# Mutating a minibinder against a lipoyl-binding domain-containing protein

The target was a lipoyl-binding domain-containing protein from Hyphomicrobiales.

Target sequence: MMDVKVPDNLWATATLPEGVLERWLVPDGATIGAGDPVAAIRLEEALHEVIAPAPGRLAIAAAEGAVMEPGTLLARLDPERTGSA

Starting binder sequence: GPSDAEIERGIAAVDALADRLMRERGFSVREAFAAIRNLMKDTALYRSTEFKRLFLDLYRDALRAE

All structures and binding effects described here were computed, and none was measured.

## Candidate 1: valine in place of Leu63

With valine in place of the binder's Leu63, predicted affinity was lower than for the starting design, the initial template. Leu63, in helix 3, had rested against the target's loop residues Glu44 and Glu45. Valine is shorter and less suited to a helix, so it may have supported that contact poorly, but the variant could not be placed reliably on the target. Leucine stayed.

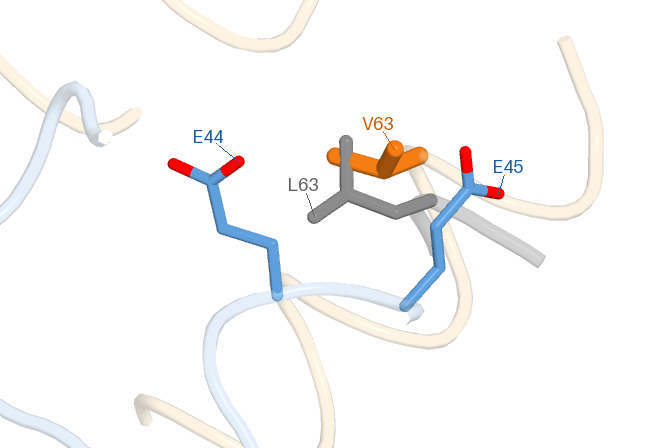
Valine in place of binder Leu63 near target Glu44 and Glu45, with the old side chain gray, the new one orange and the target's residues blue. Dashes in these pictures mark polar contacts in a single prediction; the discussion ignores those that don't recur across predictions.

## Candidate 2: alanine in place of Met22

Here alanine in place of Met22, in the binder's helix 1, was examined. It enhanced predicted binding. Neither side chain made a lasting contact with the target, and a salt bridge between binder Lys52 and target Glu18 disappeared, so the contacts did not explain the gain. This candidate became the template.

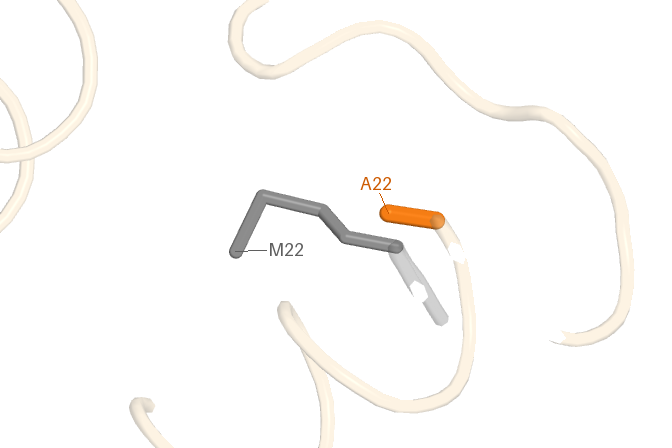
Alanine in place of binder Met22, with no target residue near enough to draw.

## Candidate 3: histidine in place of Tyr46, tryptophan in place of Lys52, lysine in place of Arg53

A binder carrying His46, Trp52 and Lys53 was compared with the template, and predicted binding favored the template by far. Binder Tyr46, in a loop, had touched and hydrogen-bonded to target Glu18. In helix 3, binder Lys52 had lain against target Glu18 and Val67, and binder Arg53 against target Gly65.

The variant gave no dependable model of the complex. Losing the tyrosine hydroxyl or adding a bulky tryptophan may have spoiled the fit around target Glu18, but no single mutation could be blamed. None was kept.

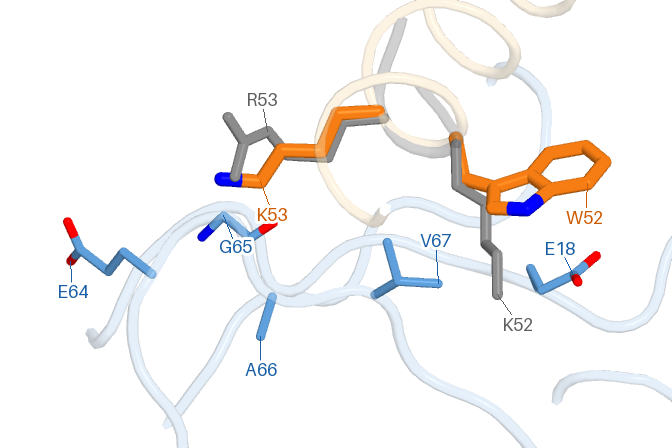
Tryptophan in place of binder Lys52 and lysine in place of Arg53, overlaid on the template's pose beside target Glu18, Glu64, Gly65, Ala66 and Val67.

## Candidate 4: valine in place of Leu63

Grafting valine in place of Leu63 onto the template, which now carried Ala22, greatly loosened its predicted grip. Leucine had again leaned on target Glu44 and Glu45, while the variant's placement was uncertain. Glutamate has a short hydrocarbon stem beneath its charge, which plausibly gave leucine a surface to cover. The mutation was dropped.

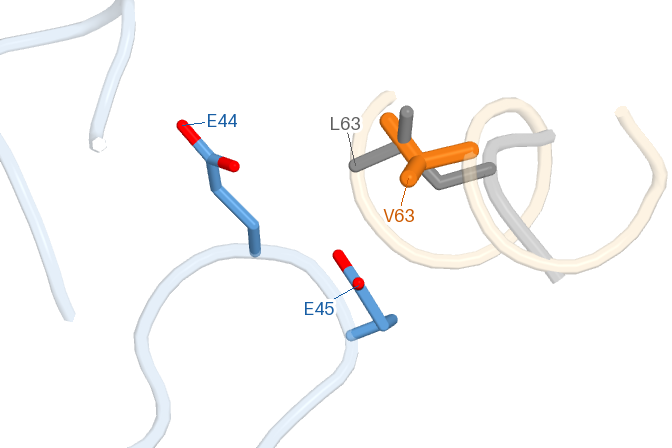
Valine in place of binder Leu63, beside target Glu44 and Glu45.

## Candidate 5: histidine in place of Arg37, methionine in place of Leu56, phenylalanine in place of Tyr59

Once His37, Met56 and Phe59 were introduced, the binder was predicted to hold the target far more loosely than the template did. In helix 2, binder His37 still met target Leu16 and Pro17 but lacked arginine's packing and salt bridge with target Glu18. In helix 3, binder Met56 kept leucine's partners. Binder Phe59, having no hydroxyl, lost the hydrogen bond to target Glu44 while adding contact with target Thr15.

Elsewhere, binder Leu63 came away from target Glu44 and Glu45. New contacts from binder Arg30, Lys52 and Phe55 apparently did not compensate. The mutations' separate effects were unresolved, and the template stood.

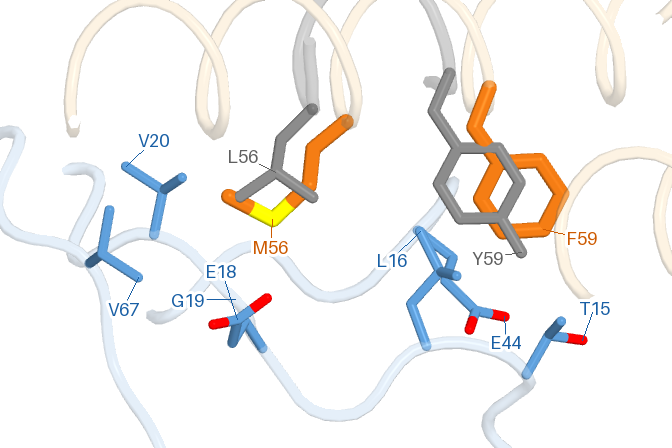
Methionine in place of binder Leu56 and phenylalanine in place of Tyr59, with target Thr15, Leu16, Glu18, Gly19, Val20, Glu44 and Val67.

## Candidate 6: alanine in place of Leu56

After alanine was put in place of the binder's Leu56, computed affinity was much lower. Leucine had nestled against target Glu18, Gly19, Val20 and Val67. Alanine only grazed Glu18 and Val20 of that patch, and binder Lys52 also stopped packing against target Glu18. A methyl group was probably too small to cover this largely nonpolar surface, and leucine was retained.

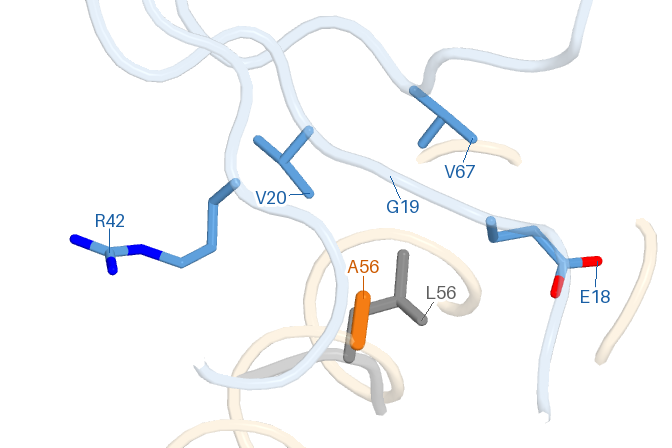
Alanine in place of binder Leu56, with target Glu18, Gly19, Val20, Arg42 and Val67.

## Candidate 7: arginine in place of Leu54

This candidate carried arginine in place of Leu54 in the binder's helix 3. Modelled binding was enhanced. Neither residue engaged the target steadily, but binder Lys52 regained its salt bridge with target Glu18. Since candidate 2 had improved while losing that bridge, it was at most a partial explanation. Added positive charge may also have suited the glutamate-rich site. Arg54 joined Ala22 in the template.

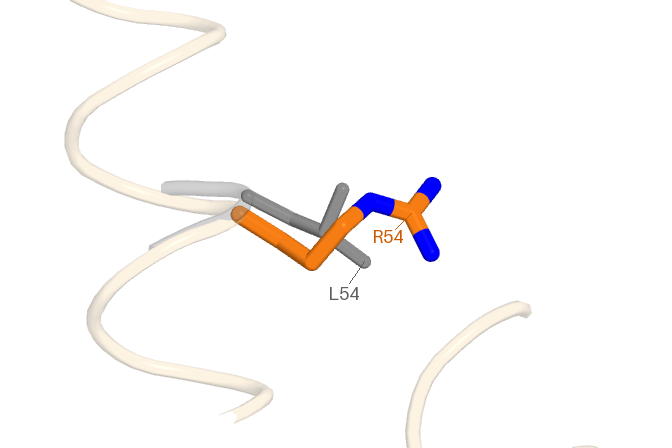
Arginine in place of binder Leu54, with no target residue close enough to show.

## Candidate 8: valine in place of Leu63

Valine in place of binder Leu63 was set against the updated template, and the template had a large advantage in predicted binding. Leucine's contacts were still with target Glu44 and Glu45, and the variant again had no trustworthy placement. A loss on three different templates suggested that the position needed leucine's reach or helical preference, beyond simple hydrophobicity. Leu63 remained.

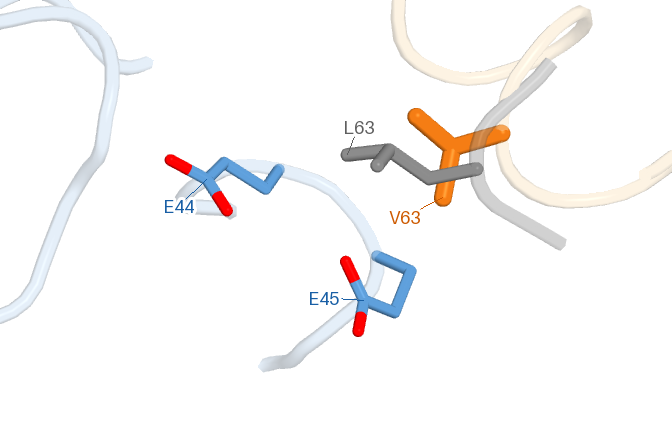
Valine in place of binder Leu63, shown with target Glu44 and Glu45.

## Candidate 9: alanine in place of Glu50, arginine in place of Lys52, leucine in place of Tyr59

Grafting Ala50, Arg52 and Leu59 onto the template's helix 3 improved its predicted grip. Binder position 50 had no stable target contact before or after. Binder Arg52 kept lysine's salt bridge with target Glu18 and contact with Val67, though not the packing against Glu18 or a bridge to target Glu69. Binder Leu59 lay against target Leu16 and Glu44 as tyrosine had, without the hydrogen bond to the latter.

New packing appeared between binder Arg30 and target Glu44, and between binder Phe55 and target Leu16. A closer fit, or less negative charge near an acidic target, may have helped, but no mutation could be credited alone. All three were carried forward.

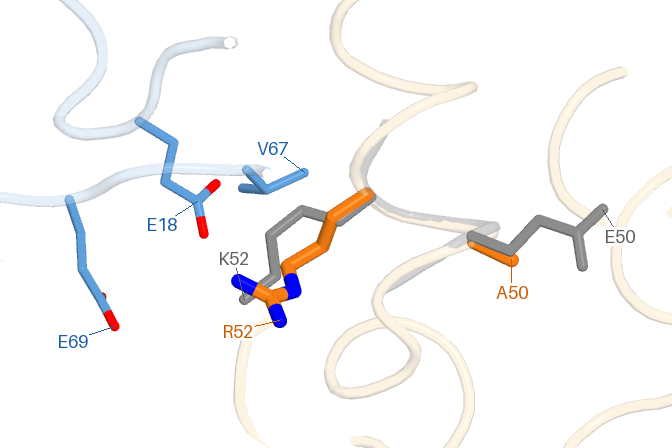
Arginine in place of binder Lys52 and alanine in place of Glu50, with target Glu18, Val67 and Glu69.

## Candidate 10: proline in place of Arg37

Once proline stood in place of Arg37, the binder was expected to grip far more loosely than the template. Arginine had stretched along target Leu16, Pro17 and Glu18, pairing with the glutamate's charge, whereas proline merely brushed target Leu16. Packing was also lost between binder Tyr46 and target Glu18, and between binder Leu59 and target Leu16. Proline is short and cannot donate a backbone hydrogen bond, so it may have both uncovered the target loop and distorted helix 2. It was not kept.

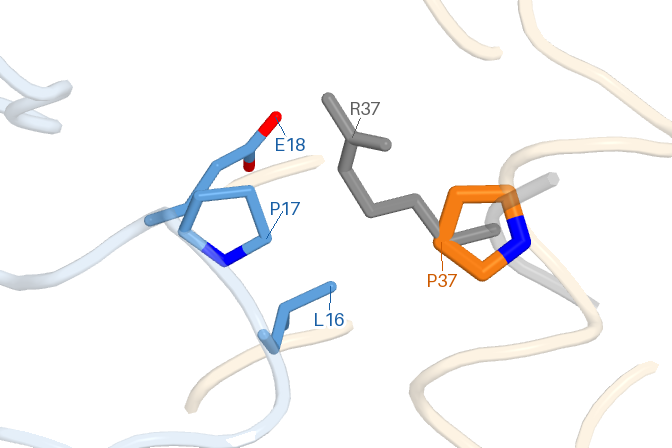
Proline in place of binder Arg37, beside target Leu16, Pro17 and Glu18.

## Candidate 11: proline in place of Leu56

With proline in place of binder Leu56, predicted affinity fell sharply. In this template, leucine had covered target Glu18, Gly19, Val20 and Val67 and made a backbone hydrogen bond to target Arg42. No reliable bound arrangement emerged for the variant. Proline likely sacrificed that packing and disturbed helix 3, and the template was unchanged.

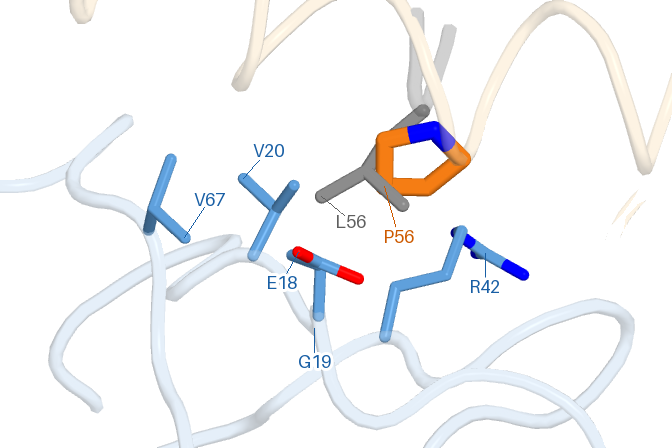
Proline in place of binder Leu56, with target Glu18, Gly19, Val20, Arg42 and Val67.

## Candidate 12: methionine in place of Asp57

Next came methionine in place of Asp57, in the binder's helix 3. Predicted binding was greatly diminished. Aspartate had formed a salt bridge with target Arg42, while methionine found no steady partner. That arginine also lost its hydrogen bond to the backbone of binder Leu56 and now lay near the like charge of binder Arg64. Aspartate, which may have held the target side chain in a favorable position, was kept.

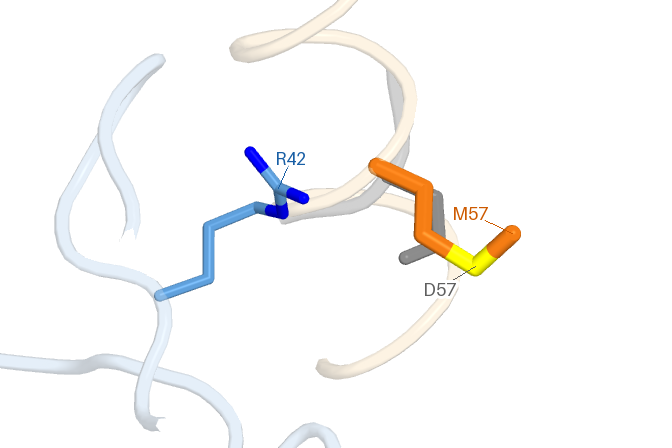
Methionine in place of binder Asp57, near target Arg42.

## Candidate 13: methionine in place of Leu56

Between methionine in place of binder Leu56 and the template, computed binding strongly favored the template. Methionine preserved the backbone hydrogen bond to target Arg42 and packing against target Glu18 and Val20, but lost Gly19 and Val67. The packing that binder Arg30 and Phe55 had gained in candidate 9 also vanished.

Methionine had kept leucine's partners in candidate 5, so it could evidently reach them. Its flexible, unbranched chain perhaps filled the site less consistently. Leucine stayed.

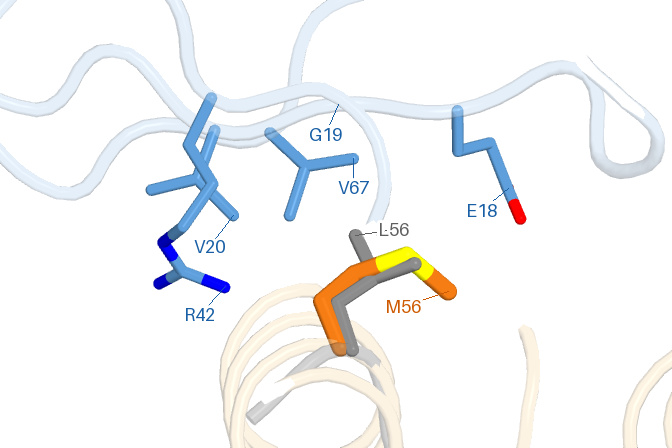
Methionine in place of binder Leu56, with target Glu18, Gly19, Val20, Arg42 and Val67.

## Candidate 14: serine in place of Asp57

Putting serine in place of the template's Asp57 greatly weakened its modelled grip. The salt bridge to target Arg42 gave way to no lasting contact. As in candidate 12, that arginine lost its bond to the backbone of binder Leu56 and sat near binder Arg64. Polarity alone seemed insufficient, probably because serine was too short to reach. The mutation was set aside.

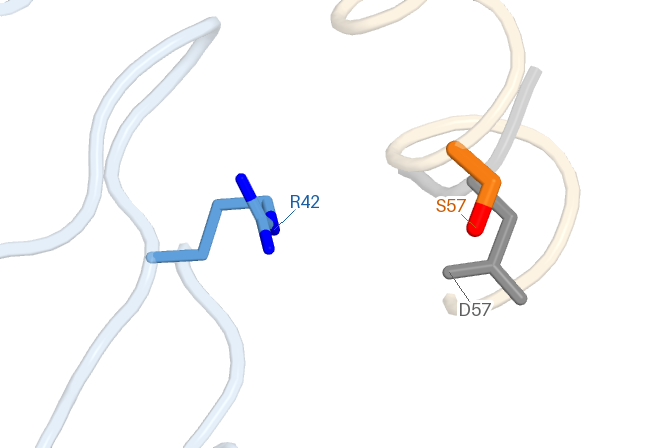
Serine in place of binder Asp57, near target Arg42.

## Candidate 15: asparagine in place of Asp57

Once asparagine was in place of Asp57, the binder was predicted to grip about as tightly as the template. A hydrogen bond to target Arg42 replaced the salt bridge, and the other contacts held. Taken with methionine and serine, this suggested that the position needed a hydrogen-bond acceptor of sufficient reach more than a negative charge. The template kept aspartate.

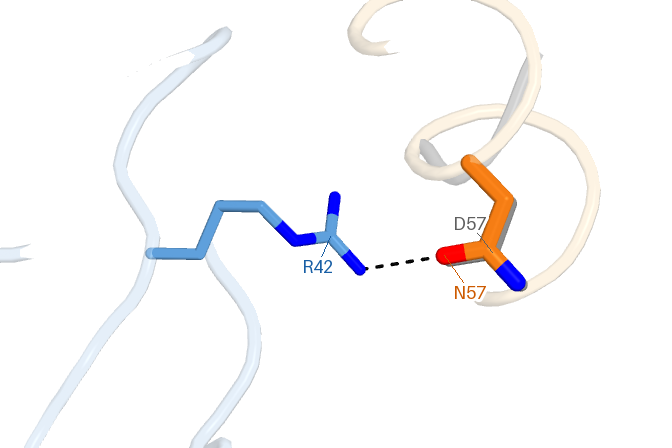
Asparagine in place of binder Asp57, near target Arg42.

## Candidate 16: phenylalanine in place of Leu59

After phenylalanine was put in place of binder Leu59, predicted affinity was about the same. The ring maintained contact with target Leu16 and Glu44 and extended to Thr15. Meanwhile, binder Arg30 ceased packing against target Glu44, as did binder Phe55 against target Leu16. These changes may have balanced out or simply mattered little. Leucine was retained.

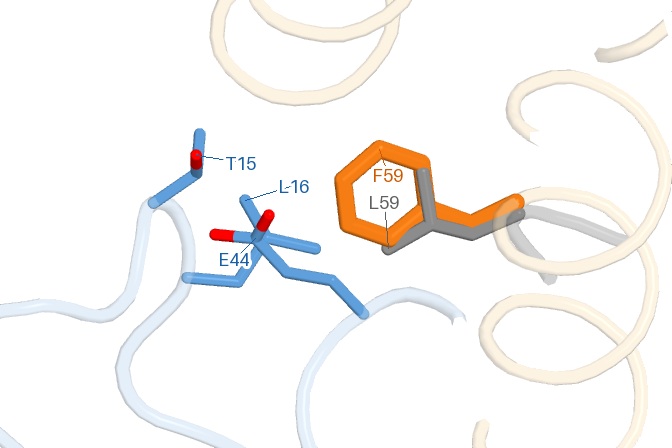
Phenylalanine in place of binder Leu59, with target Thr15, Leu16 and Glu44.

## Candidate 17: tyrosine in place of Arg37

Here tyrosine in place of binder Arg37 was examined. Predicted binding was essentially unaffected. Tyrosine lay along target Leu16, Pro17 and Glu18 without arginine's salt bridge, and binder Arg30 and Phe55 lost the same packing as in candidate 16. Histidine, among other mutations, and proline had both failed to reach target Glu18, so covering this loop seemed more important than pairing with its charge. Arginine remained.

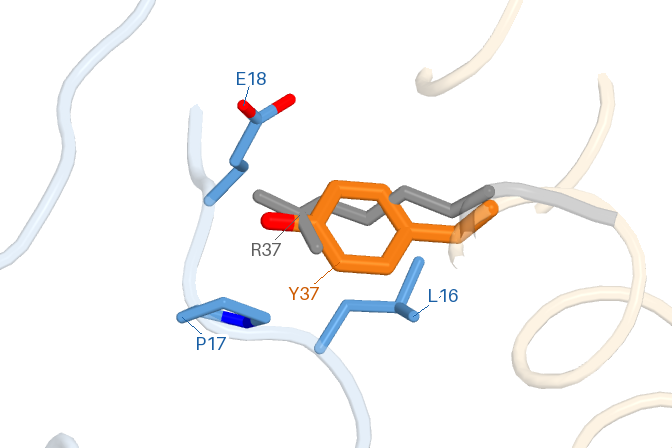
Tyrosine in place of binder Arg37, beside target Leu16, Pro17 and Glu18.

## The resulting design

Candidate 9 was the best overall, with far better predicted binding than the start. It carried alanine in place of Met22 and Glu50, arginine in place of Lys52 and Leu54, and leucine in place of Tyr59. Its interface was modelled with confidence.

Final binder sequence: GPSDAEIERGIAAVDALADRLARERGFSVREAFAAIRNLMKDTALYRSTAFRRRFLDLLRDALRAE

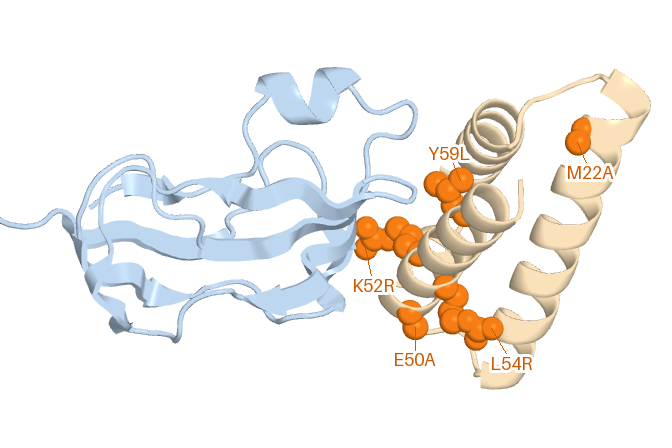
The whole final complex, with the target pale blue, the binder pale orange and the side chains that differ from the start as orange spheres.

## What this target wanted from a binder

Along the binder's helix 3, the predictions favored leucine at 56, over target Gly19, Val20 and Val67, and leucine at 63, against target Glu44 and Glu45. They favored aspartate or asparagine at binder position 57 to engage target Arg42, and accepted leucine or phenylalanine at 59 against target Leu16 and Glu44.

In helix 2, they favored a long side chain at binder position 37, arginine or tyrosine, spanning target Leu16 to Glu18. In the final model, binder Tyr46 and Arg52 also made polar contacts with target Glu18, and binder Arg30 paired with target Glu44 and Glu45, though none of these binder positions was tested alone. Away from the interface, binder Ala22 and Arg54 each helped, for uncertain reasons.

The predictions disfavored proline at binder positions 37 and 56, alanine or methionine at 56, serine or methionine at 57, and valine at 63. At the contact positions tested singly, they appeared to reward reach and shape more than charge.